# Designing a minibinder against phosphoribosylglycinamide formyltransferase

The target is phosphoribosylglycinamide formyltransferase from Actinomycetes.

Target sequence: MPHPIMFDEADPLLSRLRALALAFPDAAEKISHGHPAFFTTKVFAYYGGSVKVDGVYRQHEQSVLVLVDPDEREALLVEDRCYVPAYLGAYGWIGVDLTGDTDWDEIDELLDASYRRTAGPRRVAVLDSRRSQHDADRGHRQRRPPRPAR

Starting binder: MEEIKRRYKELEEKDPSYTKEQIAALWKQTVDYAREYLEQGQLEELLKAYTPDEQEIVRLLAASLQ

Predicted complex (target, then binder):
């Protein structure tokens, strides 16, 4: 497969991540230093990162980098699939390795958390409206006038 | 090195999607990768990760490291 930069355009894990990330309000994609990056006014996710082990960089080419709050980051880092990326890790970013067994609902939740920290209140309000409409269609009580318990 | 860093920051700051912290992180990454790839004779592989404007800066950086 062609590898034009630091990722493979035919990578099915990238394709899956891209679909999730680009579904967020105003989300767009660019290439940042060889890696796909997803942004609105600010980058909220990268595909692919690295770690430095004994002076050598090891690439986590099939991973997503997200910015989460410190408590969530601490909780995630106990999991083997999670890592502290070189450089961005100093600023709160966490890497999550992706495989064929990935729980994509969890990845969507991590993207949501990162989006909410970066996209600004107007875009978050649009996201909340979309989720409230979806929840209302399914009978949920969130972000709308209360409904009877189900 | 200071002038090359300044040119890098000016280039990347044109993109509002980066924070100052991200630009600082990406600069440190770029310096370390330039050193590593240059040492292994693979600078041209590294340059594939960068835009043409960024490549000009990375080449200057690599020259300064030799």
């Amino acid at each position: 497969m062609p590898h034009p930069i630091m990722f493979d355009e035919a990578d099915p894990l990238l394709s899956r991540l891209r679909a999730l990330a680009l579904a967020f309000p105003d989300a767009a994609e660019k290439i940042s230093h060889g890696h796909p990056a997803f942004f609105t006014t600010k980058v909220f996710a990268y595909y692919g990162g690295s770690v430095k082990v004994d002076g050598v960089y090891r690439q986590h080419e099939q991973s997503v980098l997200v910015l989460v709050d410190p408590d969530e980051r601490e909780a995630l880092l106990v999991e083997d699939r999670c890592y502290v990326p070189a450089y961005l890790g100093a600023y709160g970013w966490i890497g999550v390795d992706l495989t064929g067994d990935t729980d994509w609902d969890e990845i969507d939740e991590l993207l949501d958390a990162s989006y909410r920290r970066t996209a600004g209140p107007r875009r978050v309000a649009v996201l909340d409206s979309r989720r409230s409409q979806h929840d209302a269609d399914r009978g949920h009580r969130q972000r709308r006038p209360p409904r009877p318990a189900r | 090195m200071e002038e090359i860093k300044r040119r890098y920051k000016e280039l990347e700051e044109k993109d509002p999607s980066y924070t100052k912290e991200q630009i600082a992180a990406l600069w440190k990454q770029t310096v370390d990768y330039a050193r590593e790839y240059l040492e292994q004779g693979q600078l041209e592989e590294l340059l594939k990760a960068y835009t043409p404007d960024e490549q000009e800066i990375v080449r200057l950086l690599a020259a300064s490291l030799q």

Every structure here is modelled, and every verdict on binding is a prediction from that model, not a measurement.

## Step 1

Q: The binder's Ala49 touches target Ile5 and makes a backbone hydrogen bond with Gly34. What does A49F do?

A: The modelled interface deteriorates sharply. Phe49 contacts target Ile5, Met6 and Gly34, but the hydrogen bond disappears, perhaps because the ring pushes the backbones apart.

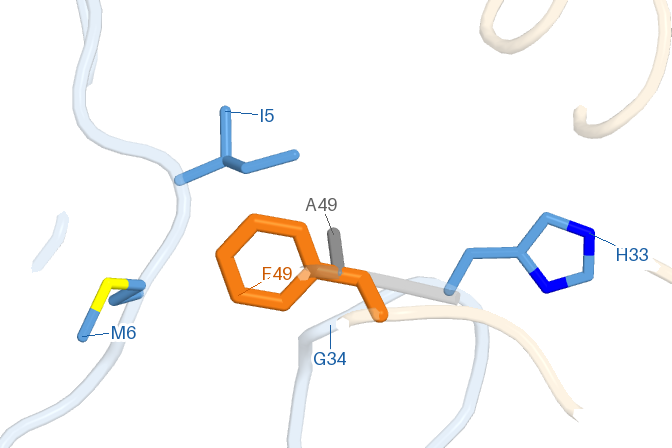
A49F, with the old side chain gray, the new one orange, and target Ile5, Met6, His33 and Gly34 blue. In every panel, a dashed line is a polar contact in that particular model; the text goes by what most predictions agree on, which may be fewer bonds.

## Step 2

Q: Binder Glu21 rests on target Tyr91, binder Tyr33 grazes Ser50 and Gln59, and binder Ala49 meets Ile5 and Gly34. How do E21W, Y33W and A49S fare together?

A: They come out far behind in the prediction, with no reliable pose. The two tryptophans may be too bulky, but no mutation is isolated.

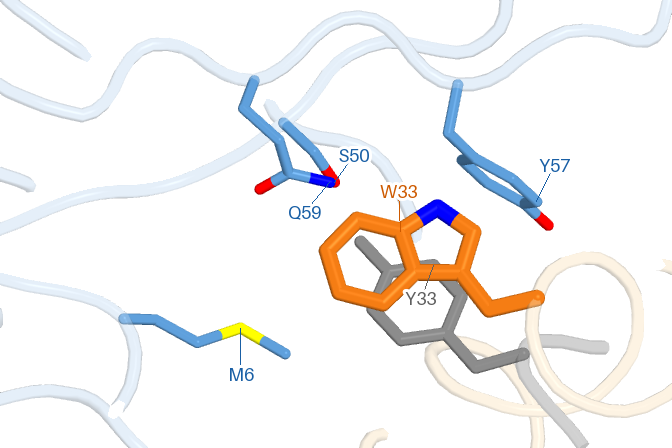
Y33W laid onto the baseline pose, near target Met6, Ser50, Tyr57 and Gln59.

## Step 3

Q: Glu54, in the binder's fourth helix, only brushes target His33. Does E54L matter?

A: The prediction is essentially unchanged, and the baseline stays. Leucine also just brushes His33, suggesting a peripheral position, though binder Tyr18 loses its packing against target Ser32.

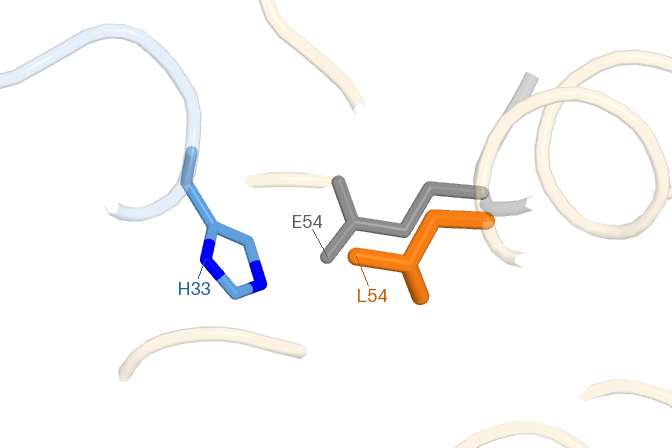
E54L beside target His33.

## Step 4

Q: The binder's loop residue Tyr18 lies against target Lys30, Ser32 and Val43, hydrogen-bonding to Ser32. What follows from Y18R?

A: It is computed to be highly unfavorable, and the binder's placement becomes uncertain. Arginine removes the ring and would bring positive charge near target Lys30; either could hurt.

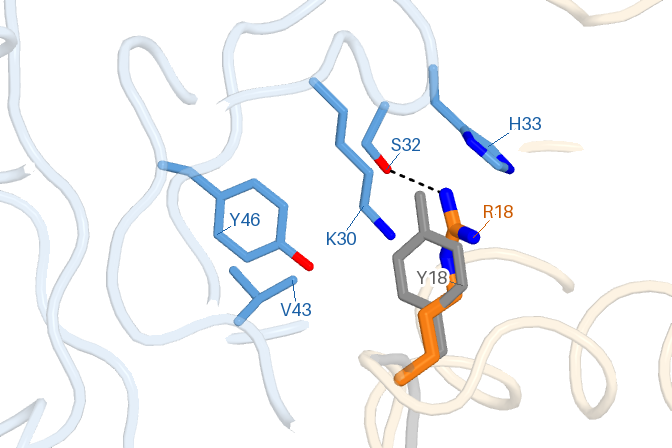
Y18R among target Lys30, Ser32, His33, Val43 and Tyr46.

## Step 5

Q: In the binder's second helix, Gln22 hydrogen-bonds to target Tyr46 and touches Leu88, while binder Ala25 nestles against target Tyr87, Leu88 and Tyr91. What about Q22Y with A25S?

A: The pair is far inferior by the score and yields no dependable pose. Tyrosine may crowd the site, or serine may suit its hydrophobic neighbors poorly.

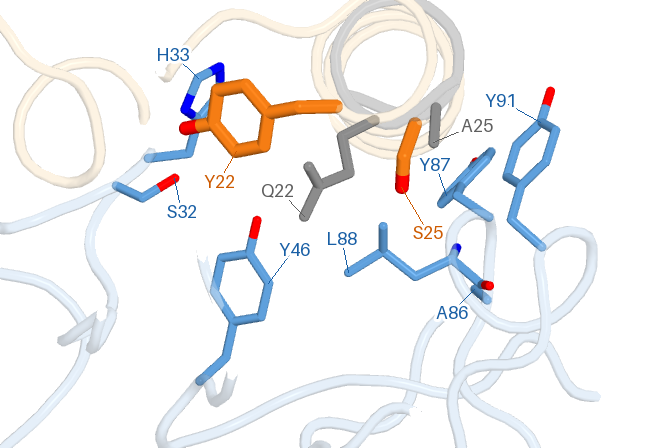
Q22Y and A25S laid onto the baseline pose, near target Tyr46, Tyr87, Leu88 and Tyr91.

## Step 6

Q: Binder Glu12 skims target His33, binder Gln29 leans on Tyr87, and binder Ala49 adjoins Ile5 and Gly34. What do E12Q, Q29M and A49F do?

A: They are predicted to diminish binding greatly, and the contacts cannot be assigned. A49F, already costly alone, could be enough to explain this.

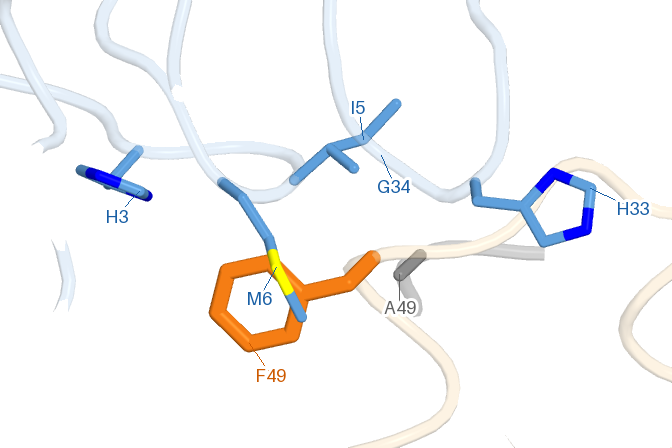
A49F laid onto the baseline pose, near target Ile5, Met6 and Gly34.

## Step 7

Q: In the binder's second helix, Leu26 touches target His33, while binder Glu36 has no stable partner. How do L26F and E36Y fare?

A: The modelled interface improves, and both enter the baseline. Phe26 reaches target Tyr46 as well as His33, and binder Asp32 gains a salt bridge to target Lys52. Tyr36 makes no lasting contact, so aromatic packing by Phe26 is the likelier cause, though it is not tested alone.

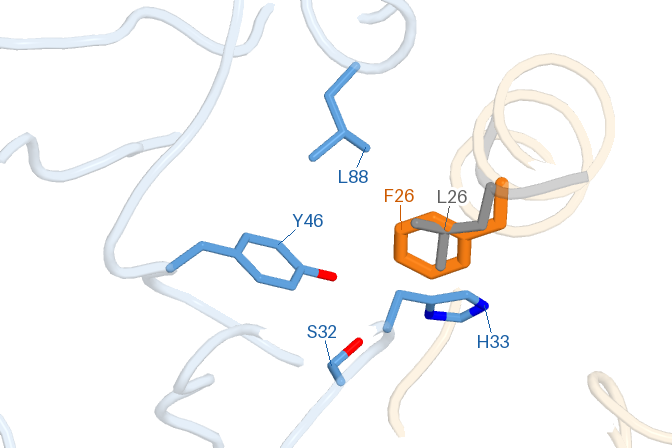
L26F among target Ser32, His33, Tyr46 and Leu88.

## Step 8

Q: Leu47, in the binder's third helix, lightly touches target Pro4. What happens with L47V?

A: It comes out behind in the prediction. Val47 has no steady contact, and binder Tyr50 loses target His33, although binder Ala49 gains Pro4. The shorter, beta-branched valine may shift the helix.

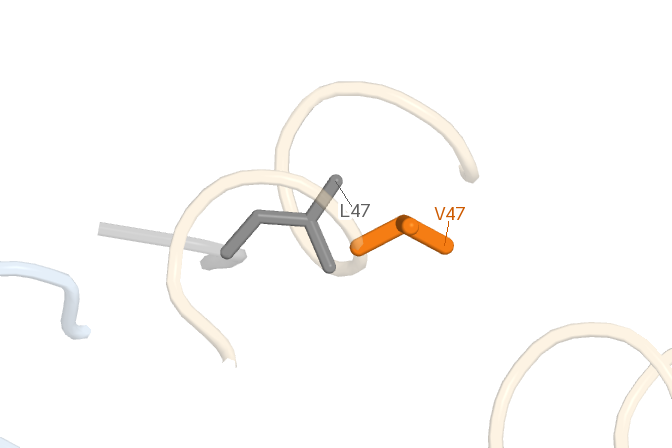
L47V, with no target residue close enough to draw.

## Step 9

Q: Binder Asp15 forms a salt bridge with target Lys30, and binder Phe26 contacts His33 and Tyr46. What is the effect of D15N plus F26L?

A: The combination is computed to be strongly unfavorable. Neutral Asn15 keeps only a hydrogen bond to Lys30, and Leu26 no longer reaches Tyr46. Either loss may contribute.

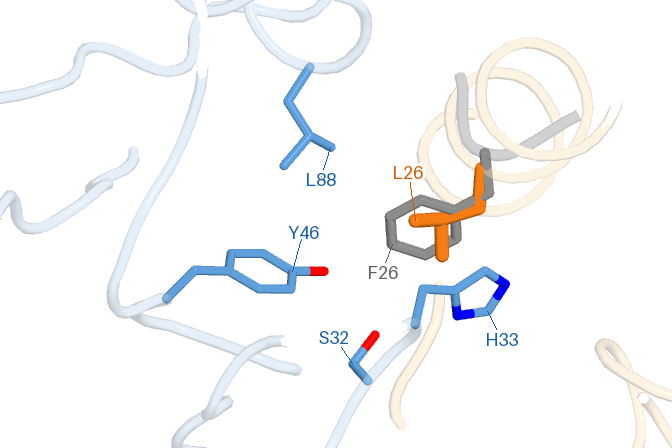
F26L among target Ser32, His33, Tyr46 and Leu88.

## Step 10

Q: Binder Asp15 pairs with target Lys30, binder Ala25 faces Tyr87, Leu88 and Tyr91, and binder Glu54 grazes His33. What comes of D15N, A25Y and E54D?

A: The modelled interface deteriorates severely, leaving no trustworthy pose. Tyrosine probably overfills the space around position 25, and the missing charge at 15 may add to the cost.

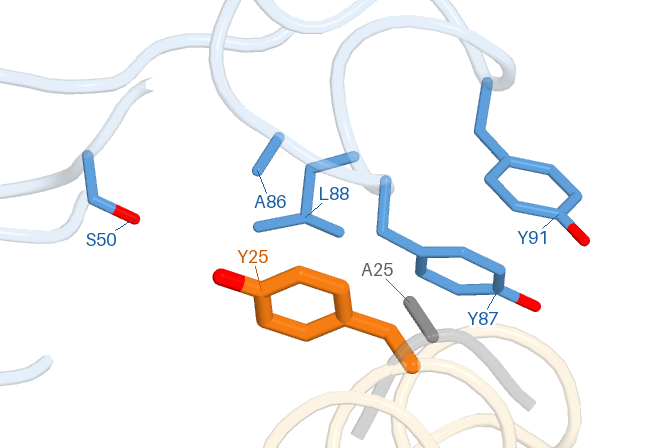
A25Y near target Tyr87, Leu88 and Tyr91.

## Step 11

Q: Binder Glu21 lies against target Tyr91. How does E21I compare?

A: It is far inferior by the score, although Ile21 still touches Tyr91. Gains elsewhere include hydrogen bonds to target Ser32 and His33, but the binder's Pro16–Tyr18 loop loses backbone bonds to target Lys42 and Val43 and packing against Lys30. Isoleucine may therefore reseat the binder at the loop's expense.

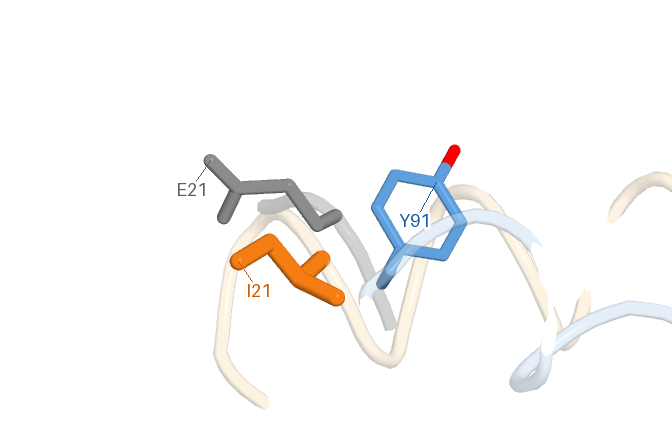
E21I beside target Tyr91.

## Step 12

Q: Binder Tyr18 now contacts target Lys30, Ser32, His33 and Val43, with a hydrogen bond to Ser32. What does Y18F change?

A: The prediction stays about level, so the baseline keeps tyrosine. Phe18 loses the hydrogen bond and His33 but retains the other packing, while binder Tyr33 gains target Met6. The ring seems to matter more than the hydroxyl.

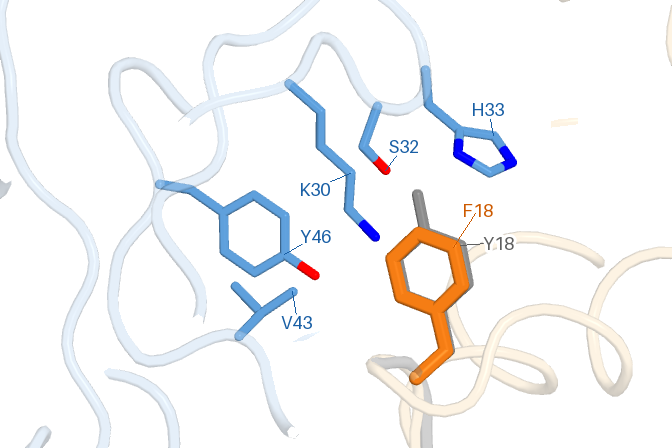
Y18F among target Lys30, Ser32, His33, Val43 and Tyr46.

## Step 13

Q: Binder Tyr18 occupies that same site, binder Asp32 bonds to target Lys52, Tyr57 and Tyr87, and binder Tyr50 touches target His33. How do Y18L, D32W and Y50V fare?

A: They are predicted to diminish binding sharply. Leu18 only skims its site, Trp32 rests on Tyr57 without the polar bonds, and Val50 meets target Pro2 instead. Binder Tyr8 also loses its hydrogen bond to His33. Several of these losses probably add up.

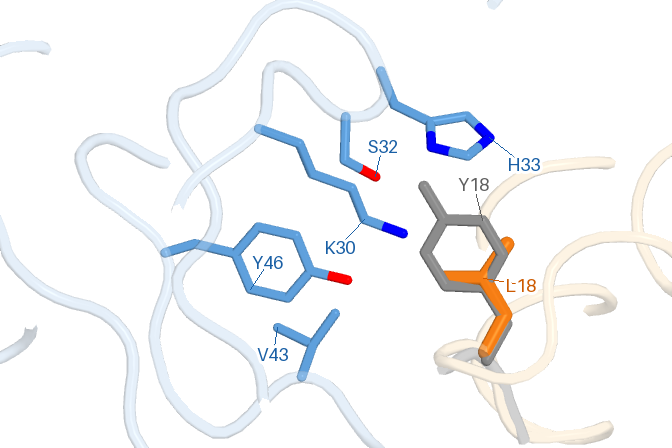
Y18L among target Lys30, Ser32, His33, Val43 and Tyr46.

## Step 14

Q: Binder Gln22 hydrogen-bonds to target Tyr46 and touches Leu88. What does Q22E do?

A: It comes out ahead in the prediction and joins the baseline. Glu22 keeps the same partners, while binder Asp32 loses its salt bridge, so the contacts do not explain the gain. A carboxylate may accept a stronger hydrogen bond from Tyr46.

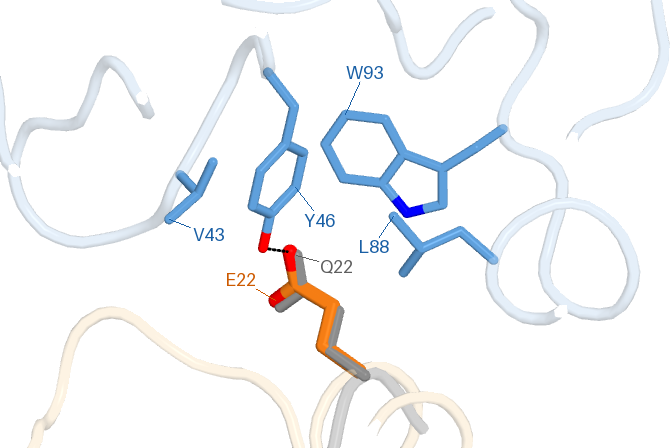
Q22E among target Val43, Tyr46, Leu88 and Trp93.

## Step 15

Q: The binder's Lys9, in the first helix, and Tyr36 and Tyr37, in the second, make no consistent target contact. What about K9Y, Y36I and Y37F?

A: The trio is superior by the score and is carried forward. Ile36 meets target Pro2, and Phe37 meets Pro2 and Pro4, while Tyr9 remains unengaged. Binder Tyr33 and Gln40 gain target Pro2 and Met1 respectively, and binder Asp32 regains its salt bridge. Nonpolar packing against the target's N-terminal prolines is the likely benefit.

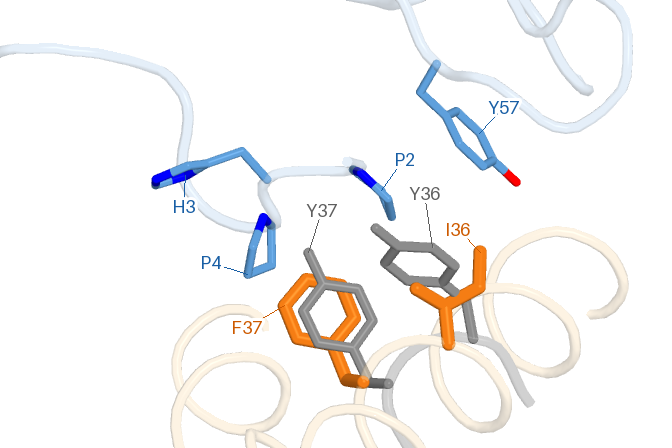
Y37F and Y36I near target Pro2, His3, Pro4 and Tyr57.

## Step 16

Q: Binder Lys28 and Gln29 lean on target Tyr87, and binder Phe37 covers Pro2 and Pro4. What follows from K28V, Q29Y and F37I?

A: The modelled interface deteriorates markedly. Val28 and Tyr29 still touch Tyr87, and Tyr29 adds a hydrogen bond to target His3, but Ile37 loses both prolines. Binder Tyr33 also leaves Pro2, and binder Phe26 leaves target Leu88. The lost packing may outweigh the new contacts.

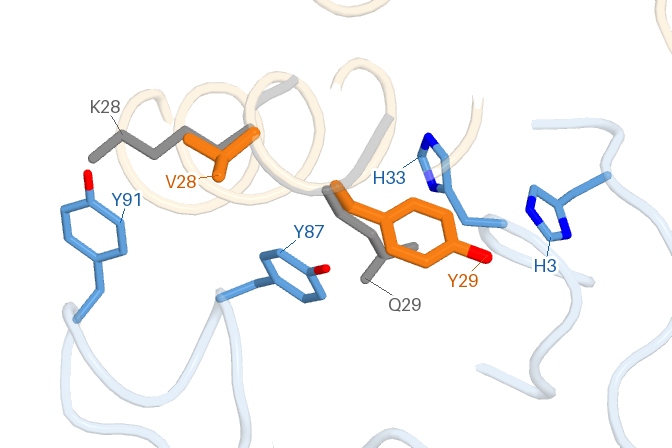
Q29Y and K28V near target His3, His33, Tyr87 and Tyr91.

## Step 17

Q: Binder Glu22 engages target Tyr46 and Leu88, while binder Ala49 touches target Pro4 and bonds to the Gly34 backbone. How do E22R and A49P fare?

A: They are computed to be very unfavorable, and no reliable pose emerges. Arginine adds length and reverses the charge, while proline removes a backbone NH and can distort a helix. Either could be responsible.

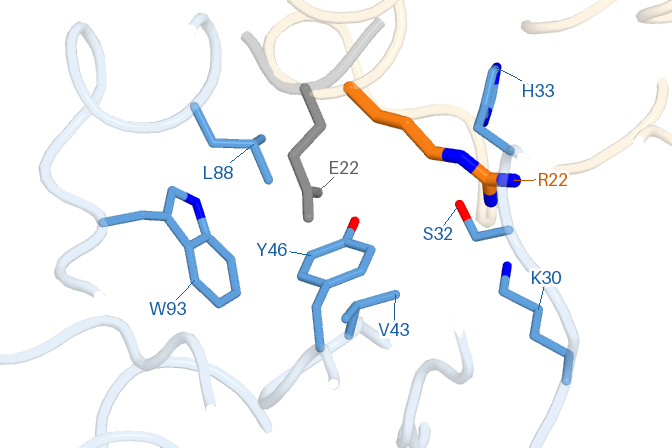
E22R laid onto the baseline pose, near target Lys30, Val43, Tyr46, Leu88 and Trp93.

## What this target wants from a binder

The best design is the baseline from step 15, far ahead of the start in the prediction. Its net mutations are K9Y, Q22E, L26F, E36I and Y37F.

Final binder: MEEIKRRYYELEEKDPSYTKEEIAAFWKQTVDYARIFLEQGQLEELLKAYTPDEQEIVRLLAASLQ

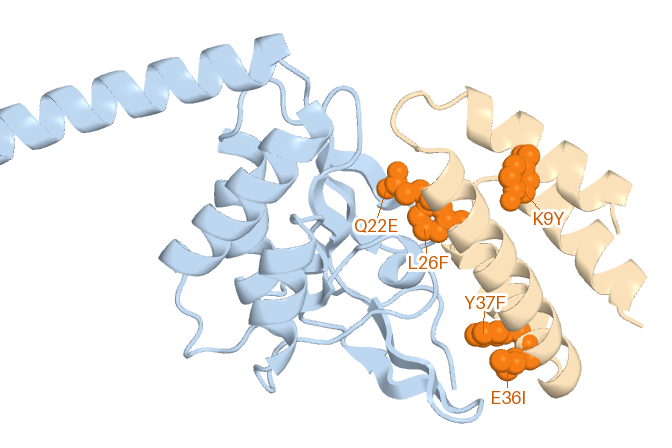
The final complex, with the target pale blue, the binder pale orange, and side chains that differ from the start as orange spheres.

In the binder's loop at 15–19, the predictions favor aspartate at 15 facing target Lys30, tyrosine or phenylalanine at 18, and intact backbone bonds to target Lys42 and Val43.

Along the second helix, they favor glutamate at 21 against target Tyr91 and at 22 against Tyr46. Combined mutations also point, less certainly, to alanine at 25, phenylalanine at 26, aspartate at 32 facing target Lys52, and nonpolar isoleucine and phenylalanine at 36 and 37 over the target's N-terminal prolines. In the third helix, the predictions favor keeping Leu47 and the small Ala49 beside target Gly34.

They disfavor arginine at 18, isoleucine at 21, valine at 47 and phenylalanine at 49. Designs with large side chains at 22, 25 or 32 also fall far behind in the prediction, though each carries other mutations too.